Minibinder design against an actinomycete SnoaL-like protein

The target was a SnoaL-like domain-containing protein from Actinomycetes, and the sequence used may represent a single domain of it. The binding site took in a loop carrying proline and methionine, a neighbouring helix, and a second loop that ran from two leucines and an aspartate into a strand.

Target sequence: MTSQDDVALVLGAYEAWERGDIDAAVAPMHPDIVWIEPEEFPMRGERRGPAAVHEYLDASRKGWREMRSQRRASVVGDTVEIAHHLEGVLLDGTPNTVDVVDVFTVRDGQVVRMEAYCR

Starting binder, 79 residues: RFKEIIEELLELFEELREAIKEKKPDEEVEEALEDASDKLSDIEDNVDDDDDDDDIFVFFFFLSQKFAYIRRKIRKMKK

The predicted pose of the binder on its target:
Amino acid sequence: MTSQDDVALVLGAYEAWERGDIDAAVAPMHPDIVWIEPEEFPMRGERRGPAAVHEYLDASRKGWREMRSQRRASVVGDTVEIAHHLEGVLLDGTPNTVDVVDVFTVRDGQVVRMEAYCR
Amino acid sequence: RFKEIIEELLELFEELREAIKEKKPDEEVEEALEDASDKLSDIEDNVDDDDDDDDIFVFFFFLSQKFAYIRRKIRKMKK
Repeated sequence: MTSQDDVALVLGAYEAWERGDIDAAVAPMHPDIVWIEPEEFPMRGERRGPAAVHEYLDASRKGWREMRSQRRASVVGDTVEIAHHLEGVLLDGTPNTVDVVDVFTVRDGQVVRMEAYCR
Repeated sequence: RFKEIIEELLELFEELREAIKEKKPDEEVEEALEDASDKLSDIEDNVDDDDDDDDIFVFFFFLSQKFAYIRRKIRKMKK
């Protein structure tokens, strides 16, 4: 697969997550995927396998009452980096903004690792 | 399983309580922190083994983000 195919794969997963289709969001994940959220988050740390990631992604989508997602992709070495900006309101109306960089490693058309960093 | 998440949220709450002490009072931020603390206490008192795991994870994510929002507000406050 080419670097642009990898970018399209990753961006497609964000589109699926944004619409609430978490099955589609995890579909490109390798069974042994390692998914790492930043230490700054209370639900931080490492998750392994698509089922654990599915649980987190489902919660992270449903925790917003209203949300807009903006993504900017770049290829850095053998990774796809997504600058992800989220803004909206949480379930109780609290305004919220998230800025992270999600670093994806893709192998043979499957996502094998994601590591997020707060920005 | 929920114990670790609750402990992480309690640690974050204590961090924010200490951080806010070094800032000039801001009623809006203090009320937001108190509201988040109340919500955390409600979950801590009411979570049991029979609760629906999916709904609880959604609430933990929401609460995590609410504390993170408050943290950003506190960091912008004047000493």

The starting binder faced the site mainly with helix 3. Its Phe57, Phe60 and Phe61 gathered around target Met43, while its Phe62, Gln65, Lys66, Tyr69 and Arg72 followed the target from Leu90 to Thr97. Binder helix 1 lay against the target loop from Pro42 to Arg44. Each new design was made from, and compared with, the best one so far, called the working design. All structures and all changes in binding described here came from prediction, not from measurement.

Design 1. Val58Leu, in binder helix 3, was expected to reduce affinity greatly. The valine had rested against Ala59 and Lys62 of the target helix, whereas the leucine variant could not be placed on the target with confidence. Leucine is longer and branches farther from the backbone, so it may have been too bulky where the two helices met. The starting sequence remained the working design.

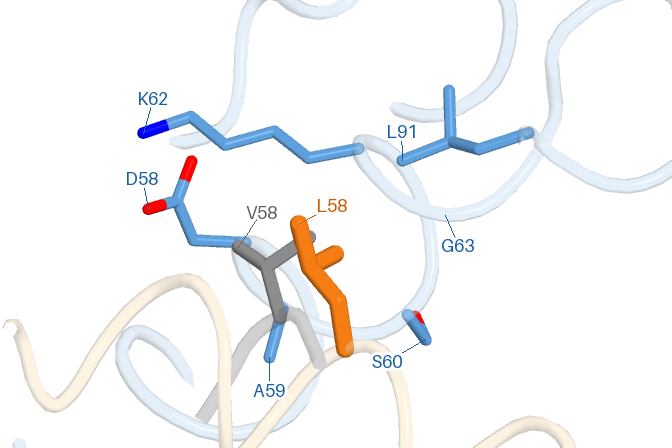
Val58Leu, with the old side chain in gray, the new one in orange, and target residues including Ala59, Lys62 and Gly63 in blue. The close-ups each come from a single predicted structure, whose polar contacts are dashed; the discussion ignores those that don't recur across predictions.

Design 2. For Gln65Met + Arg71Gln, both in helix 3, the expectation was a large reduction in affinity. Binder Gln65 had touched target Leu90 and hydrogen-bonded to target Asn96, and binder Arg71 had donated a hydrogen bond to the backbone of target Glu40. Methionine cannot reproduce an amide's hydrogen bonding, and glutamine lacks arginine's reach and charge. No reliable model of the complex emerged, however, and neither replacement could be singled out as the cause. Both were dropped.

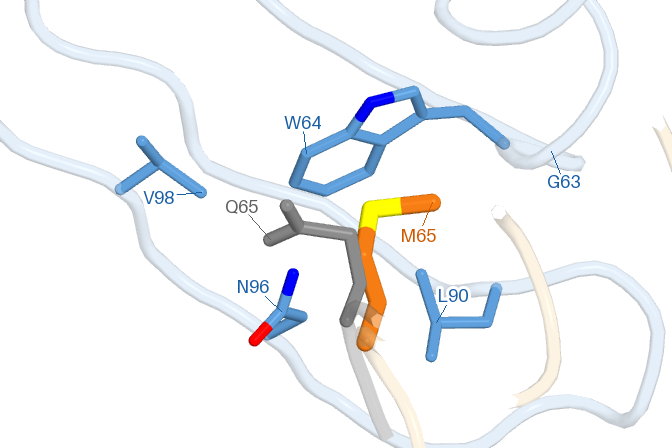
Gln65Met, shown with target Trp64, Leu90, Asn96 and Val98.

Design 3. Ala68Met, in helix 3, was expected to enhance affinity. The alanine had made no lasting contact with the target, but methionine reached target Glu40, Phe41 and Pro42. Its long, flexible, nonpolar side chain probably filled space beside this loop that a methyl group had left empty. Elsewhere, binder Lys66 settled against target Leu90, Asp92 and Thr94, while binder Ile5 and Glu8 lost packing along target Pro42 to Arg44. This became the working design.

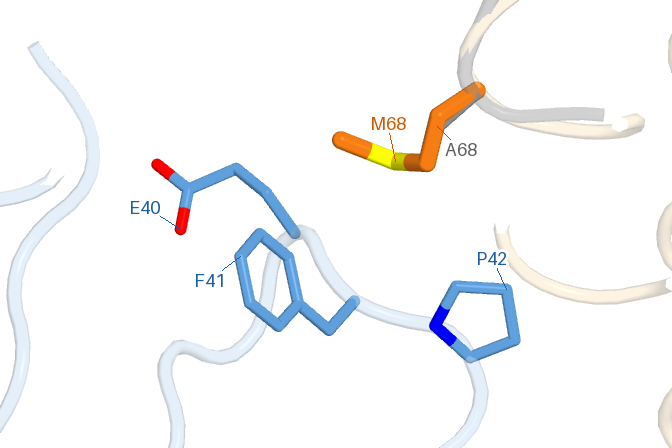
Ala68Met beside target Glu40, Phe41 and Pro42.

Design 4. Arg1Tyr + Lys39Val, at the binder's N terminus and in helix 2, was expected to reduce affinity sharply. In the working design, Arg1 formed a salt bridge with target Glu55, and Lys39 formed one with target Asp92. The tyrosine only grazed Glu55, the valine had no stable partner, and binder Lys66 lost its packing against target Leu90 and Asp92. Removing positive charges opposite acidic residues was a plausible cause, though the share of each replacement was unknown. Neither was kept.

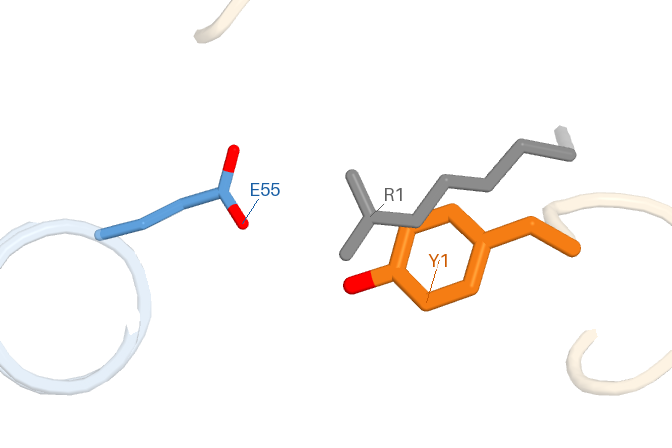
Arg1Tyr, shown with target Glu55.

Design 5. With Glu8Arg + Phe61Tyr, in helices 1 and 3, affinity was expected to rise. Binder Glu8 had only brushed target Pro42, whereas arginine lay along target Pro42 and Arg44 and hydrogen-bonded to their backbone, despite sharing a positive charge with Arg44. Binder Tyr61 retained the phenylalanine's contacts with target Met43, Ala59, Ser60 and Gly63, and added packing against target Tyr56 and a hydrogen bond to target Trp64. Some neighbouring contacts shifted too, with binder Ile5 returning to target Met43 and binder Leu12 leaving target Pro42. Both new side chains combined packing with hydrogen bonding, so either or both could have produced the gain. They joined Met68 in the working design.

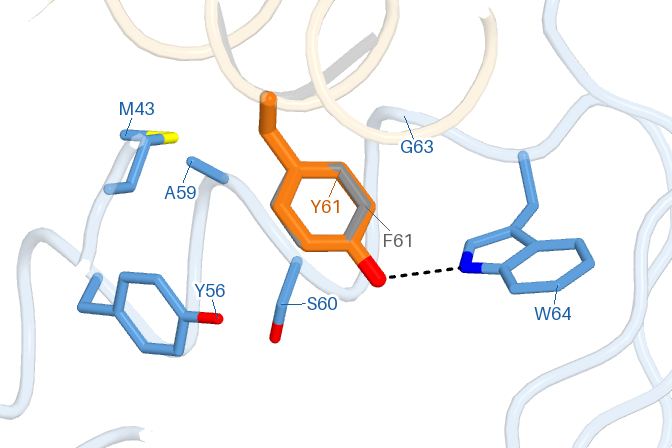
Phe61Tyr among target Met43, Tyr56, Ala59, Ser60, Gly63 and Trp64.

Design 6. Lys66Arg, in helix 3, was expected to reduce affinity. The lysine had formed a salt bridge with target Asp92 and a hydrogen bond with target Thr94. Arginine preserved the salt bridge and leaned on target Leu90 and Thr94, but the hydrogen bond disappeared, and binder Tyr69 came away from target Thr94 and Pro95. The larger guanidinium group may have disturbed the fit along this strand, at a cost that new packing at target Glu40 and Phe41 did not repay. The working design kept its lysine.

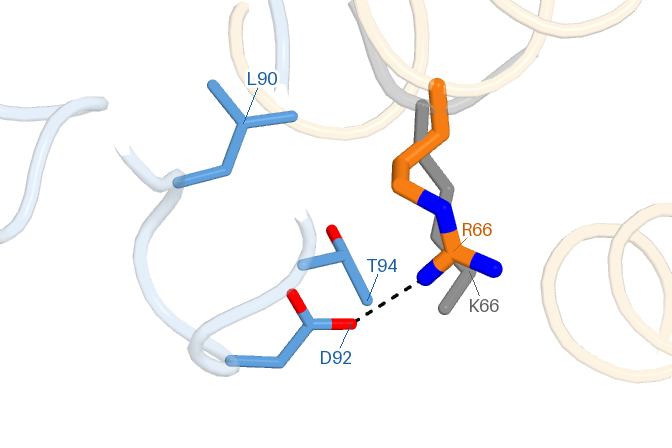
Lys66Arg next to target Leu90, Asp92 and Thr94.

Design 7. Leu9Arg + Lys39Arg, in helices 1 and 2, brought a large expected drop in affinity. Binder Leu9 had sat against target Pro42, while binder Lys39 was by now only in marginal contact with target Asp92. The variant had no dependable bound position, so its contacts could not be examined. A charged group would be a poor partner for a nonpolar proline ring, which made Leu9Arg a suspect, but it was not tested alone. The pair was discarded.

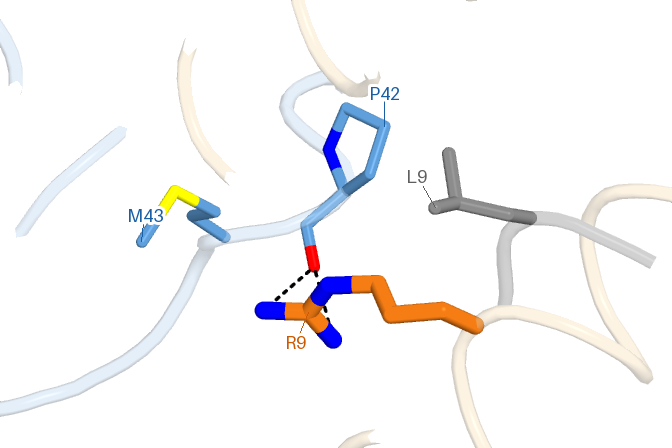
Leu9Arg, shown with target Pro42 and Met43.

Design 8. Ile5Met + Gln65Met, in helices 1 and 3, was expected to leave affinity about the same. Binder Met5 touched target Pro42 as well as the isoleucine's partner, Met43. Binder Met65 stayed against target Leu90 but gave up the hydrogen bond to target Asn96. Binder Leu12 and Phe67 also gained contact with target Pro42, while binder Arg71 and Arg72 lost hydrogen bonds to the target backbone. Added packing may have balanced the lost polar contacts. Neither replacement was adopted, but the result showed that Gln65Met, also part of design 2, could be tolerated in this setting.

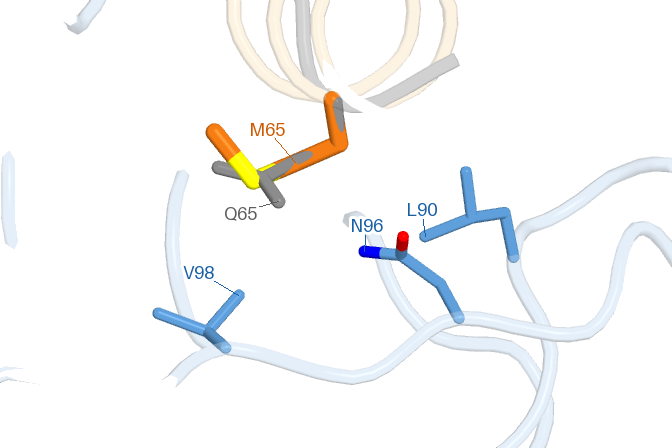
Gln65Met near target Leu90, Asn96 and Val98.

Design 9. Arg1Phe + Lys66Pro, at the N terminus and in helix 3, was expected to reduce affinity severely. The replacements removed the side chains that had formed salt bridges with target Glu55 and Asp92, along with the lysine's hydrogen bond to target Thr94. Proline also lacks a backbone NH and could have distorted the binder's main contact helix. The modelled complex was too uncertain to distinguish these explanations, and the working design was unchanged.

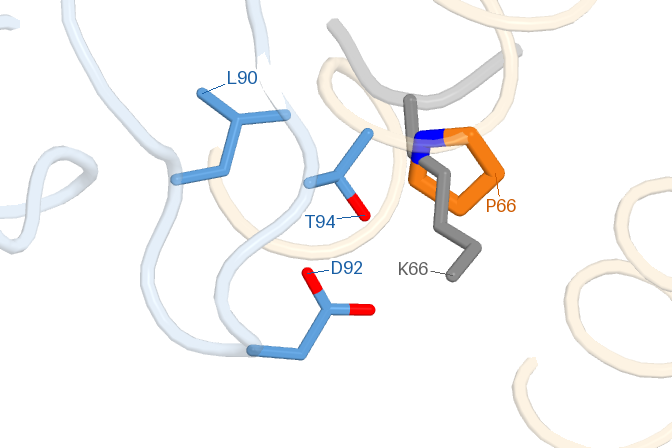
Lys66Pro, with the variant laid onto the earlier design's pose, beside target Leu90, Asp92 and Thr94.

Design 10. Lys39Arg + Tyr69Lys, in helices 2 and 3, made little difference to expected affinity. Binder Arg39 turned a glancing contact with target Asp92 into a salt bridge. Binder Lys69 lay against target Thr94 and Pro95, as the tyrosine had, and added a hydrogen bond to the Pro95 backbone. Lysine's aliphatic stem apparently could stand in for the ring, while the new polar contacts may have offered little over contact with water. The tolerance of Arg39 here also strengthened the case against Leu9Arg in design 7. The pair was not carried forward.

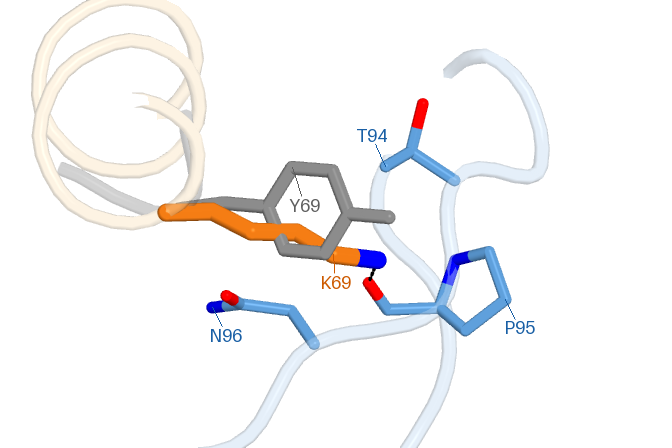
Tyr69Lys alongside target Thr94, Pro95 and Asn96.

Design 11. Arg8Ile + Lys66Arg, in helices 1 and 3, was expected to lower affinity. Isoleucine still touched target Pro42 and Arg44, but its side chain could not hydrogen-bond to their backbone. Binder Arg66 rested on target Leu90 and Thr94 without the lysine's salt bridge or hydrogen bond, and binder Tyr69 again lost target Thr94 and Pro95. Because Lys66Arg had been unfavorable alone, the outcome did not establish a separate cost for Arg8Ile. Both were set aside.

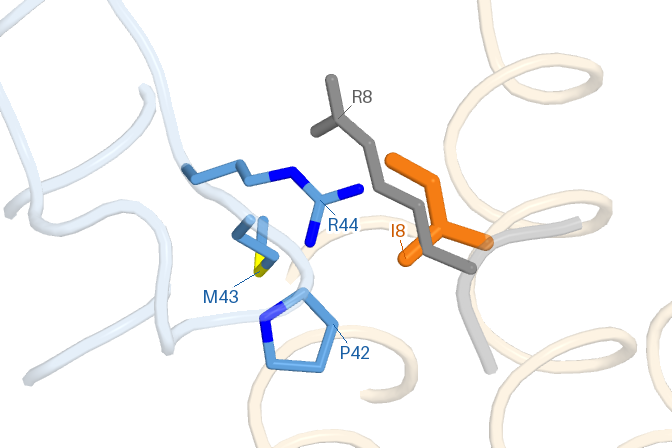
Arg8Ile beside target Pro42, Met43 and Arg44.

Design 12. Asp53Asn, in the binder loop before helix 3, was expected to have essentially no effect on affinity. Neither side chain made a persistent contact with the target, which probably explained why removing the charge mattered so little. Binder Tyr61 picked up packing against target Trp64 without evident benefit. The working design retained Asp53.

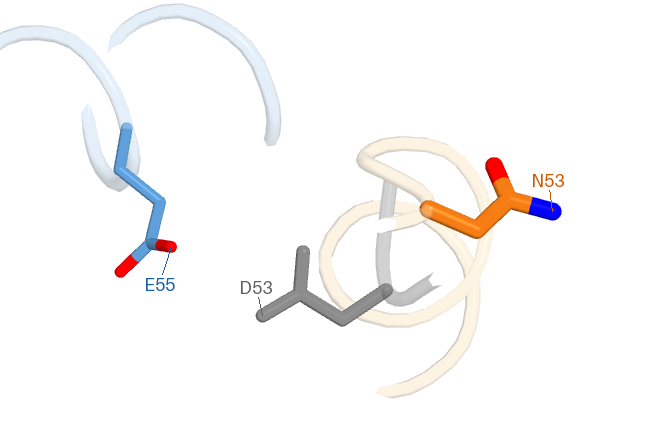
Asp53Asn, shown with target Glu55.

Design 13. After Phe57Leu, in helix 3, expected affinity was roughly unchanged. The phenylalanine had spanned target Met43, Glu55 and Ala59, whereas the smaller leucine reached only Glu55. Binder Tyr61 also lost contact with target Tyr56. The contacts did not explain why these losses carried no clear penalty. Phe57 stayed in the working design.

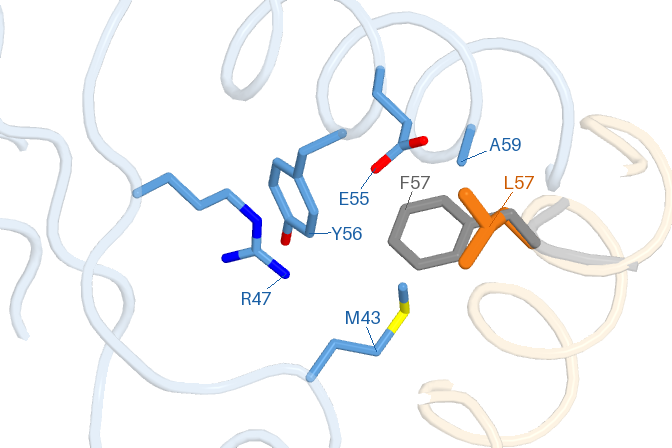
Phe57Leu with target Met43, Glu55, Tyr56 and Ala59.

Design 14. Val58Thr, in helix 3, was expected to enhance affinity. Valine had touched target Ala59 and Lys62, and threonine kept only Lys62. Binder Arg71 also lost its hydrogen bond to the backbone of target Glu40, so the contacts alone did not account for the gain. Threonine preserves the compact, beta-branched shape that leucine lacked in design 1, and its hydroxyl may have better suited the polar surroundings of a lysine. The replacement was taken into the working design.

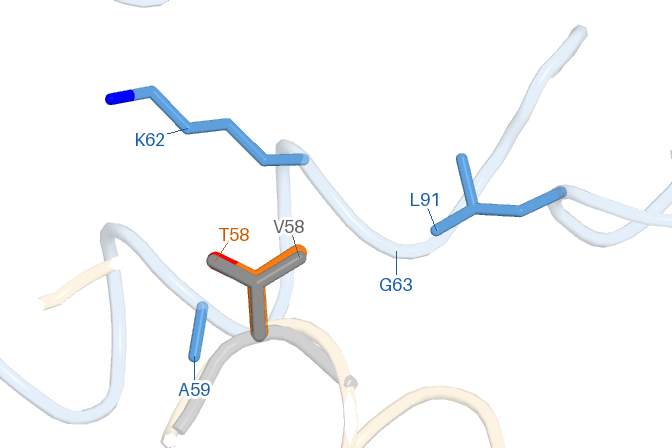
Val58Thr near target Ala59, Lys62, Gly63 and Leu91.

Design 15. Phe62Val, in helix 3, was expected to reduce affinity. The aromatic ring had covered target Leu90, Leu91 and Asp92, while valine touched target Gly63 and Leu90. Binder Gln65 lost its hydrogen bond to target Asn96 and binder Tyr69 left target Thr94 and Pro95, although binder Lys39 gained a salt bridge with target Asp92. A broad nonpolar side chain probably helped seat helix 3 along this loop and strand. Phe62 was retained.

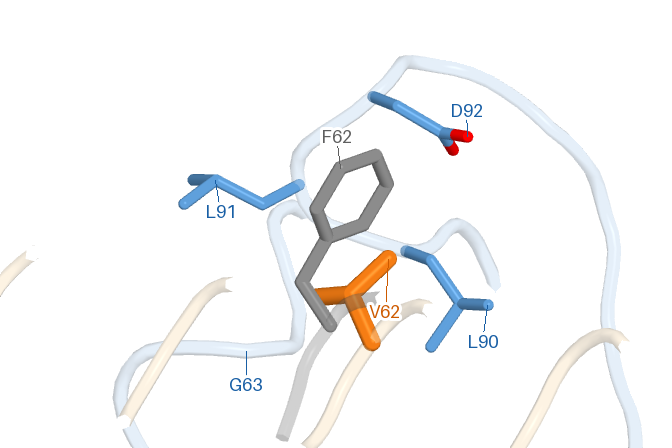
Phe62Val with target Gly63, Leu90, Leu91 and Asp92.

Design 16. Asp54Glu, near the start of helix 3, produced no appreciable change in expected affinity. The aspartate had sat close to the negative charges of target Glu55 and Asp58, and the glutamate remained close to Asp58. Lengthening the side chain left its charge intact and created no attractive contact, which was consistent with the outcome. It was not adopted.

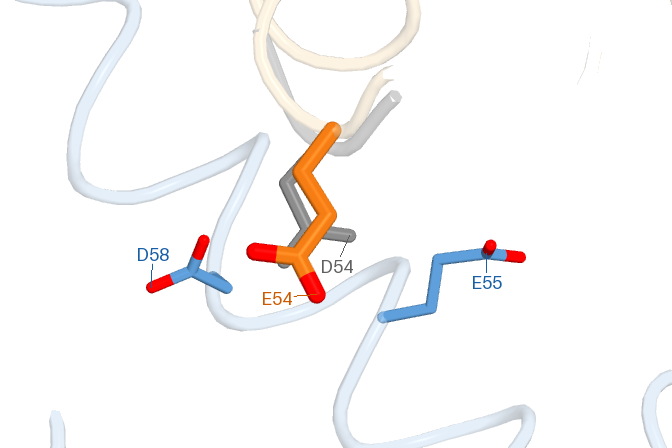
Asp54Glu, shown with target Glu55 and Asp58.

The best overall was design 14, which carried Glu8Arg + Val58Thr + Phe61Tyr + Ala68Met. Together these replacements were expected to enhance affinity greatly over the starting binder, and the interface was predicted with confidence.

Final binder sequence: RFKEIIERLLELFEELREAIKEKKPDEEVEEALEDASDKLSDIEDNVDDDDDDDDIFTFFYFLSQKFMYIRRKIRKMKK

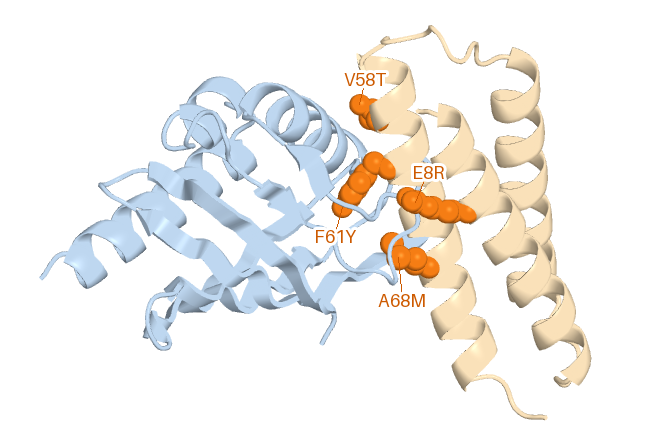
The whole final complex, with the target in pale blue, the binder in pale orange, and the side chains that differ from the start as orange spheres.

The predictions favored a binder that surrounded target Phe41, Pro42 and Met43 with nonpolar side chains. Binder Ile5, Leu9, Phe57 and Phe60 contributed, and the longer reach of methionine at position 68 helped on its own. Binder Arg8 and Tyr61, favored as a pair, added hydrogen bonds to the backbone of that loop and to target Trp64, respectively. Against the target helix, binder position 58 did best with a small, beta-branched side chain, threonine ahead of valine. Along target Leu90 to Pro95, the preferred arrangement had a broad aromatic ring at binder position 62, lysine at 66, and a side chain at 69 long enough to lie against the strand.

The predictions argued against leucine at binder position 58, valine at 62 and arginine at 66. On the weaker evidence of paired replacements, they also discouraged a charge at position 9, proline within helix 3, and removal of the positive charges facing target Glu55 and Asp92. Conservative replacements at binder positions 53, 54 and 57 made little predicted difference.